Side-chain edits in a minibinder against S-adenosylmethionine decarboxylase proenzyme

The starting design was a 65-residue, three-helix minibinder modelled against a sheet and neighbouring loops of bacterial S-adenosylmethionine decarboxylase proenzyme.

Target sequence: MRNMLKEPVNGVLLKDAPFKEEESVSAVHLIVDFIAPKNFIDDPDEIEKILFEAAKAANNTPLKTAIYKFPVQGVTGVILLAESHISIHTWPEFDYVSIDIFTCGKKTKPRNALEYLKDKFSPREVKVREIKRGSA

Starting binder sequence: MSPREELEEAERRFREKKEEFREYAREALESGEISEEVYRHFSPVMDMADRRFDEQYREAERGLQ

Computed backbone of the complex, before any changes:
């Protein structure tokens, strides 16, 4: 039994994987904060399109999206991919966008998705944490 | 439709979308289309969406009282 504590992504609570050699089978989790985006995109249809394009940039295969527009404000969009997921959470009340890019496998390119998203939102400040997991 | 009825409809749609998405992910895990590791990191995002929806639903509902 594990309720979400304060972290939406398990990668933050997990220990970093040891330095791995050039073997396959690892997971990379990019935990991203966009602060004060110059292009604050909050439309559900646009968020869905951006998720598909970010997945393509990361060389991933899209499976299904879910877009949730909340009653007062903000959108959460998630795209499930065969080897990963990408989520975008908009917080208009804080001028802030939270992004998670979690990928497994040796052919994914998560930083390409990050660069695409930076181009779309044009944030004034970007904070990125990378967590690597997997067998070394 | 009244503002209250619109809010209640929004709740029904949110719950339906969430259940549909959870069911899809569960089936994809069982078929091997996604790994257990992918599924494990995906599930907490849905829990956060639930909490955010509940908080905002209550805020919107208070505006109707």
């Amino acid at each position: 039994m594990r309720n979400m504590l304060k972290e939406p992504v398990n990668g933050v609570l997990l220990k970093d994987a040891p330095f791995k050699e050039e073997e396959s089978v690892s997971a990379v989790h990019l935990i991203v904060d966009f602060i004060a985006p110059k292009n604050f995109i909050d439309d559900p249809d646009e968020i869905e399109k951006i998720l598909f394009e970010a997945a393509k940039a990361a060389n991933n295969t899209p499976l299904k999206t879910a877009i949730y527009k909340f009653p007062v404000q903000g959108v959460t969009g998630v795209i499930l991919l065969a080897e990963s997921h990408i989520s975008i959470h908009t917080w208009p009340e804080f001028d802030y966008v939270s992004i998670d890019i979690f990928t497994c496998g040796k052919k994914t390119k998560p930083r390409n998705a990050l660069e695409y998203l930076k181009d779309k939102f044009s944030p004034r400040e970007v904070k990125v944490r990378e967590i690597k997991r997997g067998s070394a | 439709m009244s503002p209250r009825e619109e809010l209640e409809e929004a709740e029904r749609r949110f719950r339906e979308k969430k259940e549909e998405f959870r069911e899809y992910a569960r089936e994809a895990l069982e078929s091997g289309e996604i790994s257990e590791e992918v599924y494990r990191h995906f599930s907490p995002v849905m829990d956060m969406a639930d909490r955010r929806f509940d908080e905002q639903y209550r805020e919107a509902e208070r505006g109707l009282q």

The binder's first helix lay along the target strand spanning L63 to Y68, its second crossed target V78, L80, H85 and F102, and its third met the target loop from F70 to Q73. Every structure and every change in binding described here was computed, and none was measured. Each mutant was built from and compared with the baseline, the best design up to that point. Edited positions always belong to the binder.

1. R40L replaced a second-helix arginine that had no lasting contact with the target. Predicted affinity was essentially unchanged, and the baseline was kept. The leucine found no partner either, so the added hydrophobic surface probably had nothing to bury against.

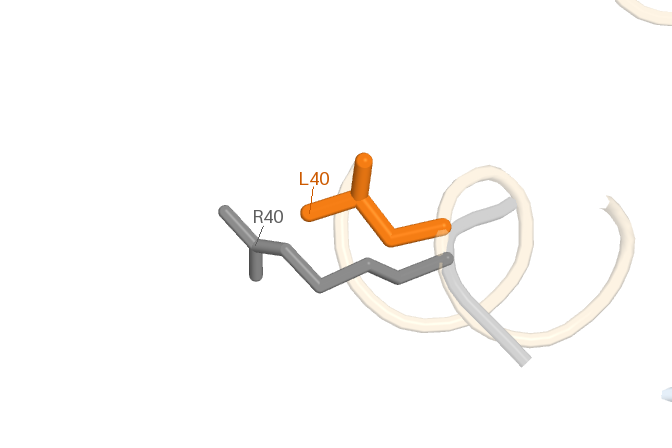
R40L, with the old side chain gray and the new one orange; target residues, blue in the close-ups, are too distant to appear here. These views use one predicted model apiece and draw its polar contacts as dashes; the text counts only contacts that most of the models share.

2. E33F and Q56F were introduced together. Loop residue E33 had rested on target L63, while Q56, in the third helix, had packed against target F70, P71 and V72 and hydrogen-bonded to the backbone of V72 and Q73. Predicted affinity fell, and both edits were discarded. F33 only grazed target L63 and A82, and F56 retained F70 and P71 without the hydrogen bonds. The binder shifted, gaining contacts with target Y68 but losing others, including its E20 salt bridge to target K64. Either edit could have been responsible.

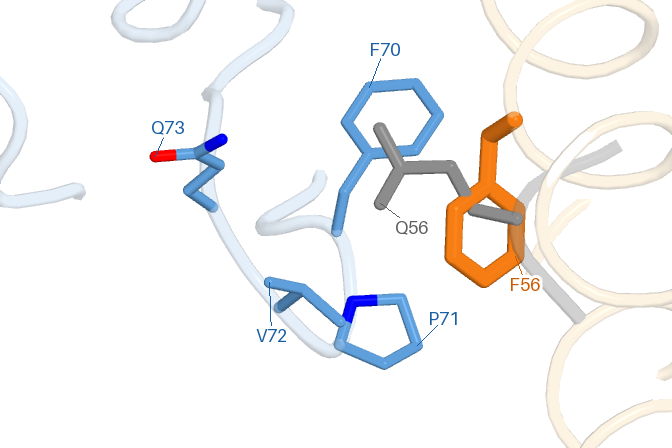
Q56F beside target F70, P71, V72 and Q73.

3. A49F enlarged a loop alanine that had just brushed target Y68 and F70. Predicted affinity held level, leaving the baseline in place. The ring reached target A66, T76 and V78, but binder M46 lost its packing on Y68, so gain and loss may have cancelled.

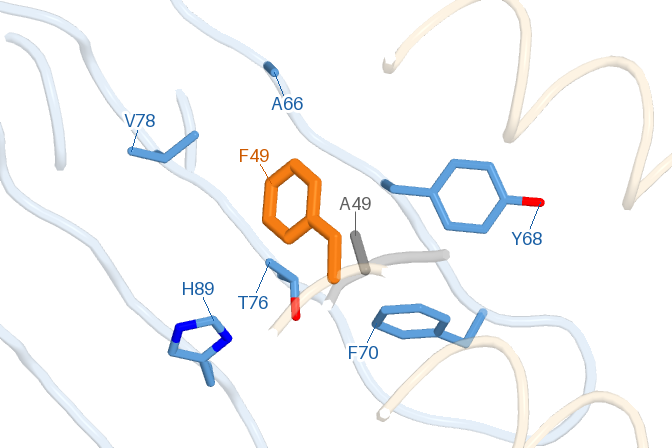
A49F among target A66, Y68, F70, T76, V78 and H89.

4. Q56E turned the amide bonded to the backbone of target V72 and Q73 into a carboxylate. There was no appreciable change in predicted affinity, and Q56 was retained. The glutamate still packed on target F70 and P71, but lacked the hydrogen bonds and lay near the like charge of target E93. The contacts do not explain why this was tolerated.

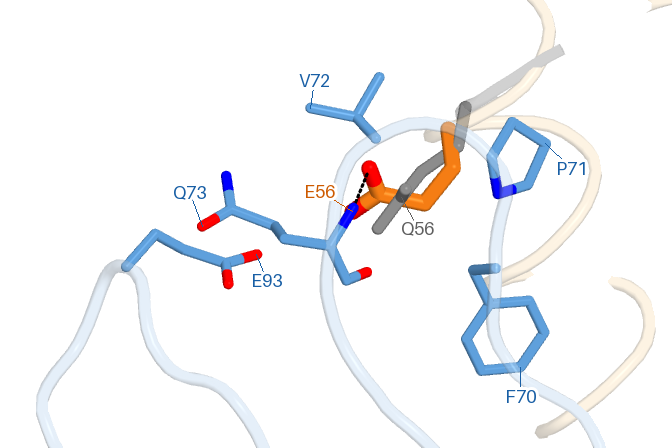
Q56E with target F70 to Q73 and E93.

5. F21Q altered a first-helix phenylalanine seated on target K64, T65, A66, V78 and L80. Predicted affinity fell sharply, and the mutant was dropped. It could not be placed reliably on the target, presumably because a smaller, polar side chain could not cover this largely nonpolar patch.

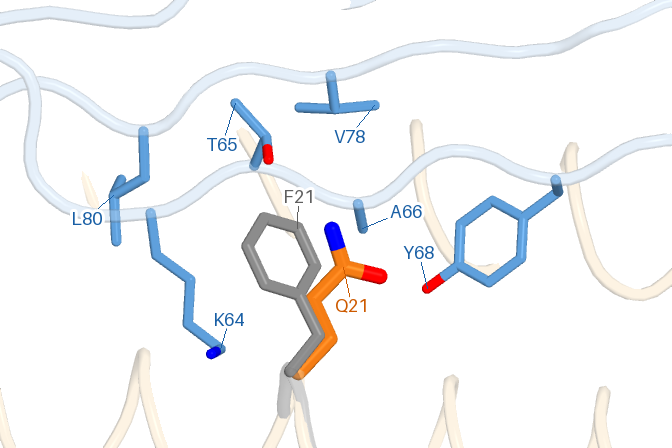
F21Q overlaid on the baseline pose, near target K64, T65, A66, V78 and L80.

6. F21R put a long, charged side chain in place of the same ring over target A66, V78 and L80. The fall in predicted affinity was again large, and F21 stayed. The binding arrangement was uncertain here too. Together, the two substitutions suggested that this site needed hydrophobic bulk, which length alone did not supply.

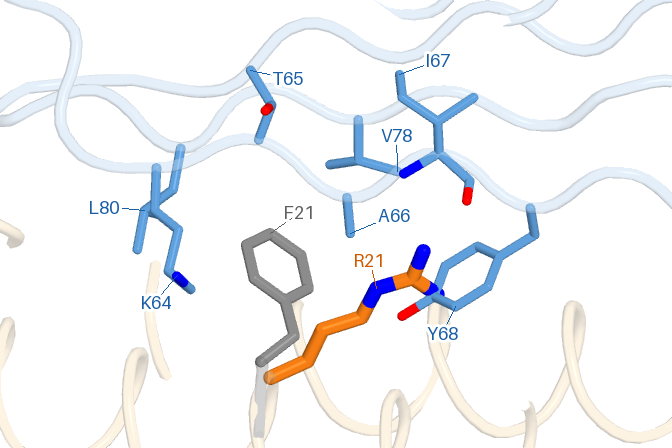
F21R overlaid on the baseline pose, near target K64 to Y68, V78 and L80.

7. Y24L was paired with R52F. In the first helix, Y24 had lain against target L63, K64 and L80; in the third, R52 had packed on target F70 and W91 and hydrogen-bonded to the T90 backbone. Predicted affinity fell steeply, so neither edit was kept. No dependable pose emerged. Phenylalanine cannot donate the arginine's hydrogen bond and leucine has less reach than tyrosine, but their effects could not be separated.

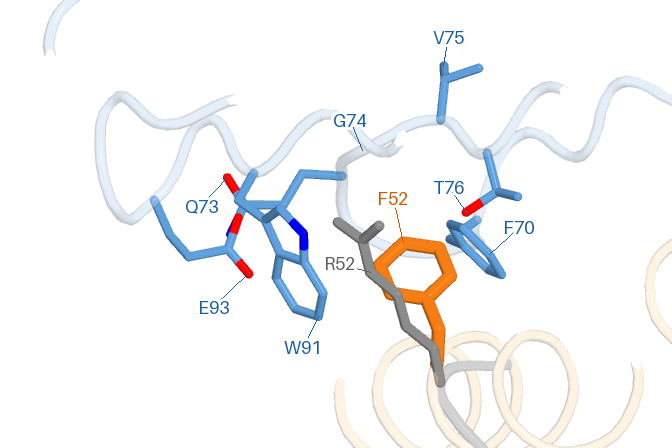
R52F overlaid on the baseline pose, near target F70, T76, W91 and E93.

8. R52E and Y57F reversed the charge beside target F70, T90 and W91 and removed the hydroxyl from a tyrosine that scarcely reached target P71. The pair lowered predicted affinity and was set aside. Its placement was unresolved; repulsion between E52 and target E93 was plausible, although Y57F may also have contributed.

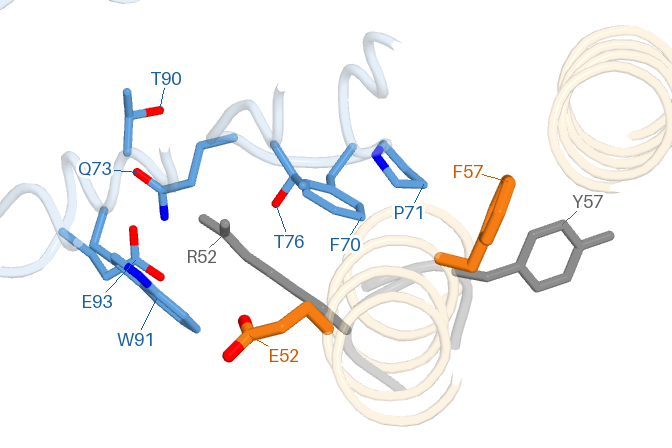
R52E and Y57F overlaid on the baseline pose, near target F70, P71, T90, W91 and E93.

9. Y24I and I34L changed the tyrosine on target L63, K64 and L80 and the loop isoleucine on target L80 and A82. Predicted affinity declined, and the baseline stood. I24 held only target K64 and L34 moved to target L63, while binder V38 picked up target H85 and F102. Neither edited residue now covered target L80, a possible cost of the combination.

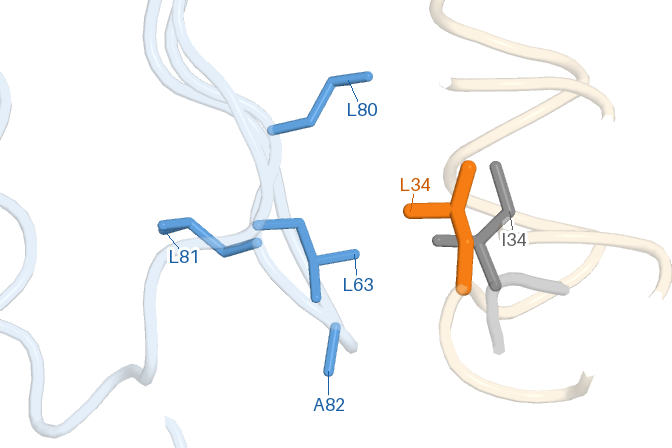
I34L beside target L63, L80, L81 and A82.

10. E37F replaced a second-helix glutamate in only marginal contact with target A27, F102 and R133. Predicted affinity rose substantially, and this mutant became the baseline. The ring packed on target A27, F102 and C104, although binder M46 lost contact with Y68. The gain probably came from covering a hydrophobic patch poorly served by a carboxylate.

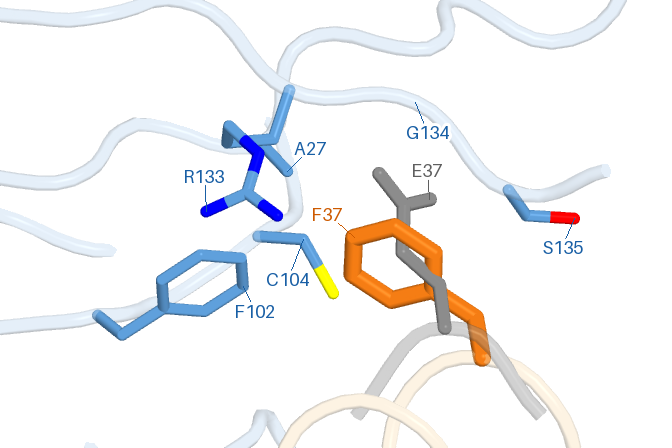
E37F among target A27, F102, C104 and R133.

11. E33Q and A49G were added to the F37 baseline, in which E33 skimmed target L63 and A82 and A49 skimmed target F70. Predicted affinity rose, and both edits were carried forward. The new residues made the same faint contacts, while binder K18 gained target Y68 and binder Q56 lost target F70. These changes offered no clear explanation, and neither edit could be credited alone.

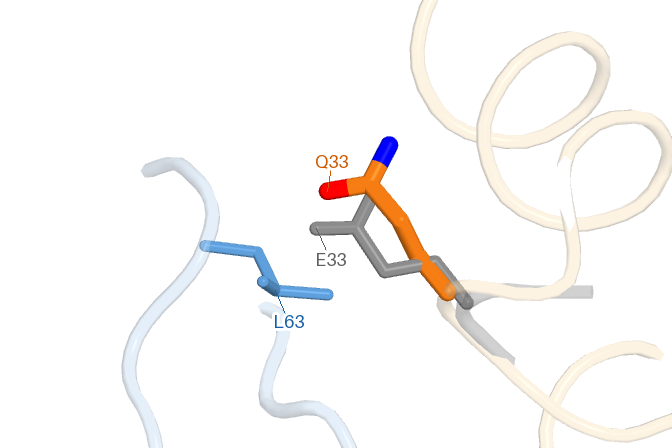
E33Q near target L63, with the previous binder overlaid on the new pose.

12. Q56S shortened the glutamine, which now packed on target P71 and V72 and bonded to the backbone of V72 and Q73. Predicted affinity went down, and glutamine was kept. Serine preserved the P71 packing and the V72 hydrogen bond, but binder R52 lost a salt bridge that it made with target E93 in this baseline. Since glutamate had been tolerated earlier without the backbone bonds, reduced reach or the disturbance of R52 seemed likelier causes than the missing Q73 bond.

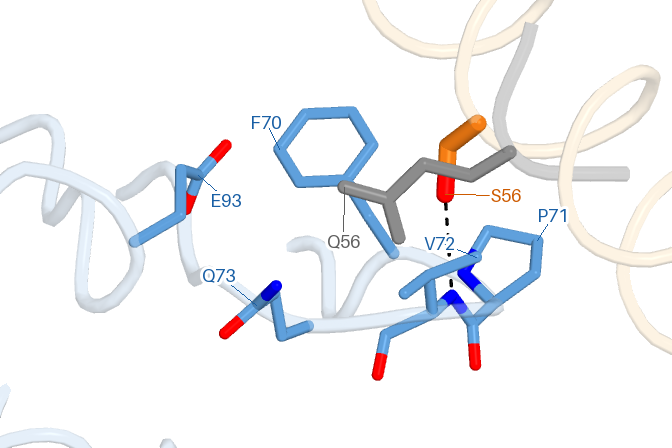
Q56S with target F70 to Q73 and E93.

13. R52Q neutralized the arginine that combined packing on target F70 and W91, a hydrogen bond to the T90 backbone and the E93 salt bridge. A large fall in predicted affinity followed, and the edit was not adopted. Glutamine kept the packing and the hydrogen bond, and binder Q56 gained packing on target F70 and Q73. The salt bridge was gone, which pointed to the positive charge as important.

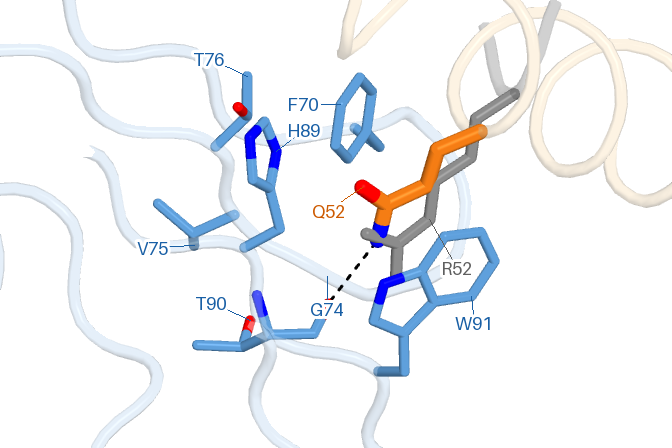
R52Q among target F70, T76, H89, T90 and W91.

14. R40K exchanged one basic residue for another at a position still without a steady target partner. Predicted affinity stayed about the same, as did the baseline. Lysine made no persistent contact, consistent with this position lying outside the interface.

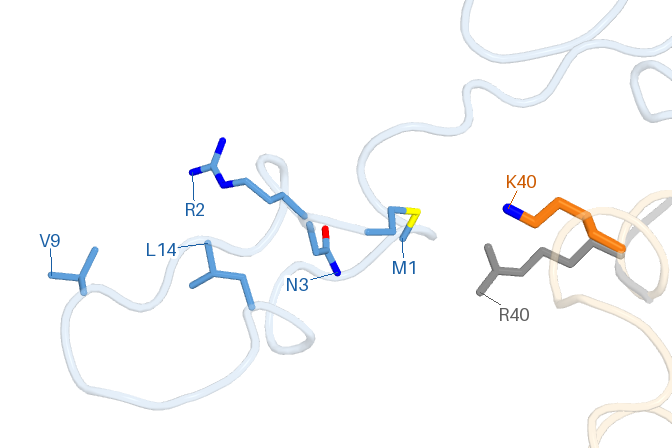
R40K with target M1, R2, N3, V9 and L14.

15. R52M substituted a long, nonpolar chain for the arginine engaging target F70, T90, W91 and E93. Predicted affinity fell markedly, and R52 remained. Methionine packed on target F70, H89 and W91 but made neither polar interaction, and binder Q56 lost its P71 packing and V72 hydrogen bond. Hydrophobic contact apparently could not replace the charged group.

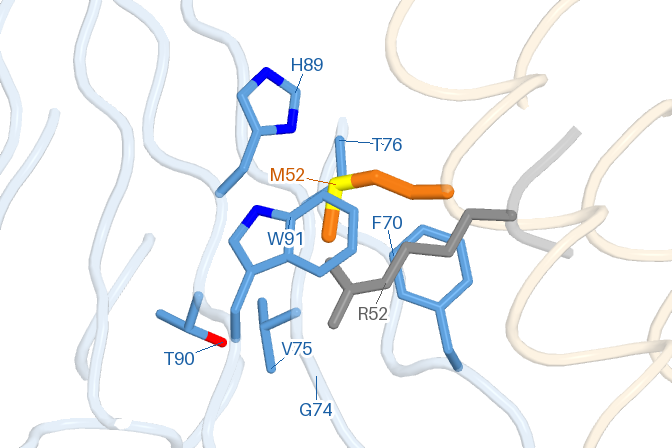
R52M among target F70, T76, H89, T90 and W91.

16. H41D was combined with R52I. In the second helix, H41 had packed on target F102 and hydrogen-bonded to target R133, while R52 had engaged target F70, T90, W91 and E93. Predicted affinity fell far below that of the baseline, which was retained. D41 kept F102, formed a salt bridge with R133 and hydrogen-bonded to target S84 and H85. I52 packed as methionine had, without polar interactions, and binder K17 lost its bond to the target I67 backbone. Removing R52 could account for the fall, but the effect of H41D alone remained unknown.

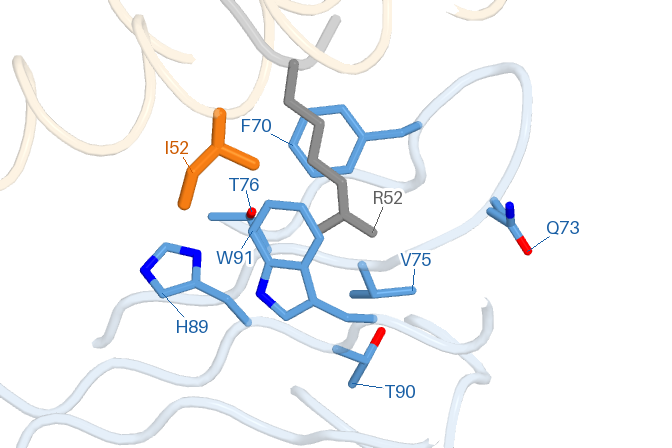
R52I among target F70, T76, H89, T90 and W91.

The best design overall carried E33Q, E37F and A49G. Its interface was modelled with confidence, and its predicted affinity was far above that of the starting design.

Final binder sequence: MSPREELEEAERRFREKKEEFREYAREALESGQISEFVYRHFSPVMDMGDRRFDEQYREAERGLQ

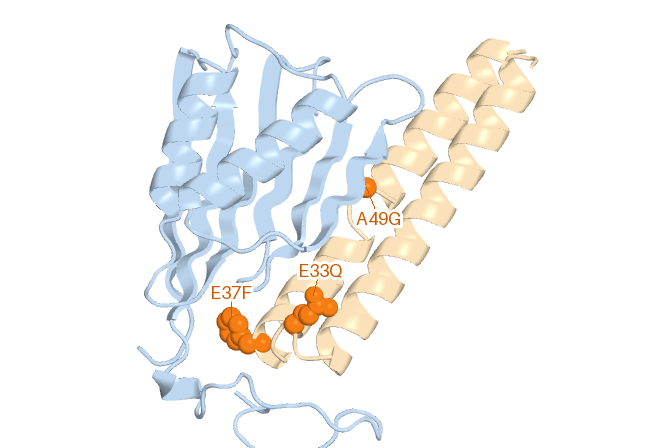
The final complex, with the target pale blue, the binder pale orange and side chains differing from the start as orange spheres.

For this target, the predictions favored two aromatic anchors and a positive charge. Binder F21 covered target A66, V78 and L80, and binder F37 covered target V25, A27 and F102 in the final model. Binder R52 packed against target F70 and W91 while reaching the T90 backbone and E93. Glutamine at binder position 56 suited the target's P71 to Q73 loop, though glutamate was tolerated. Evidence for Y24, I34, Q33 and G49 in the binder came from paired edits and was less specific. The predictions argued against polar or charged residues at binder position 21, loss of the arginine at 52 and shortening to serine at 56, and showed no clear benefit from a ring at 49 or from the edits at 40.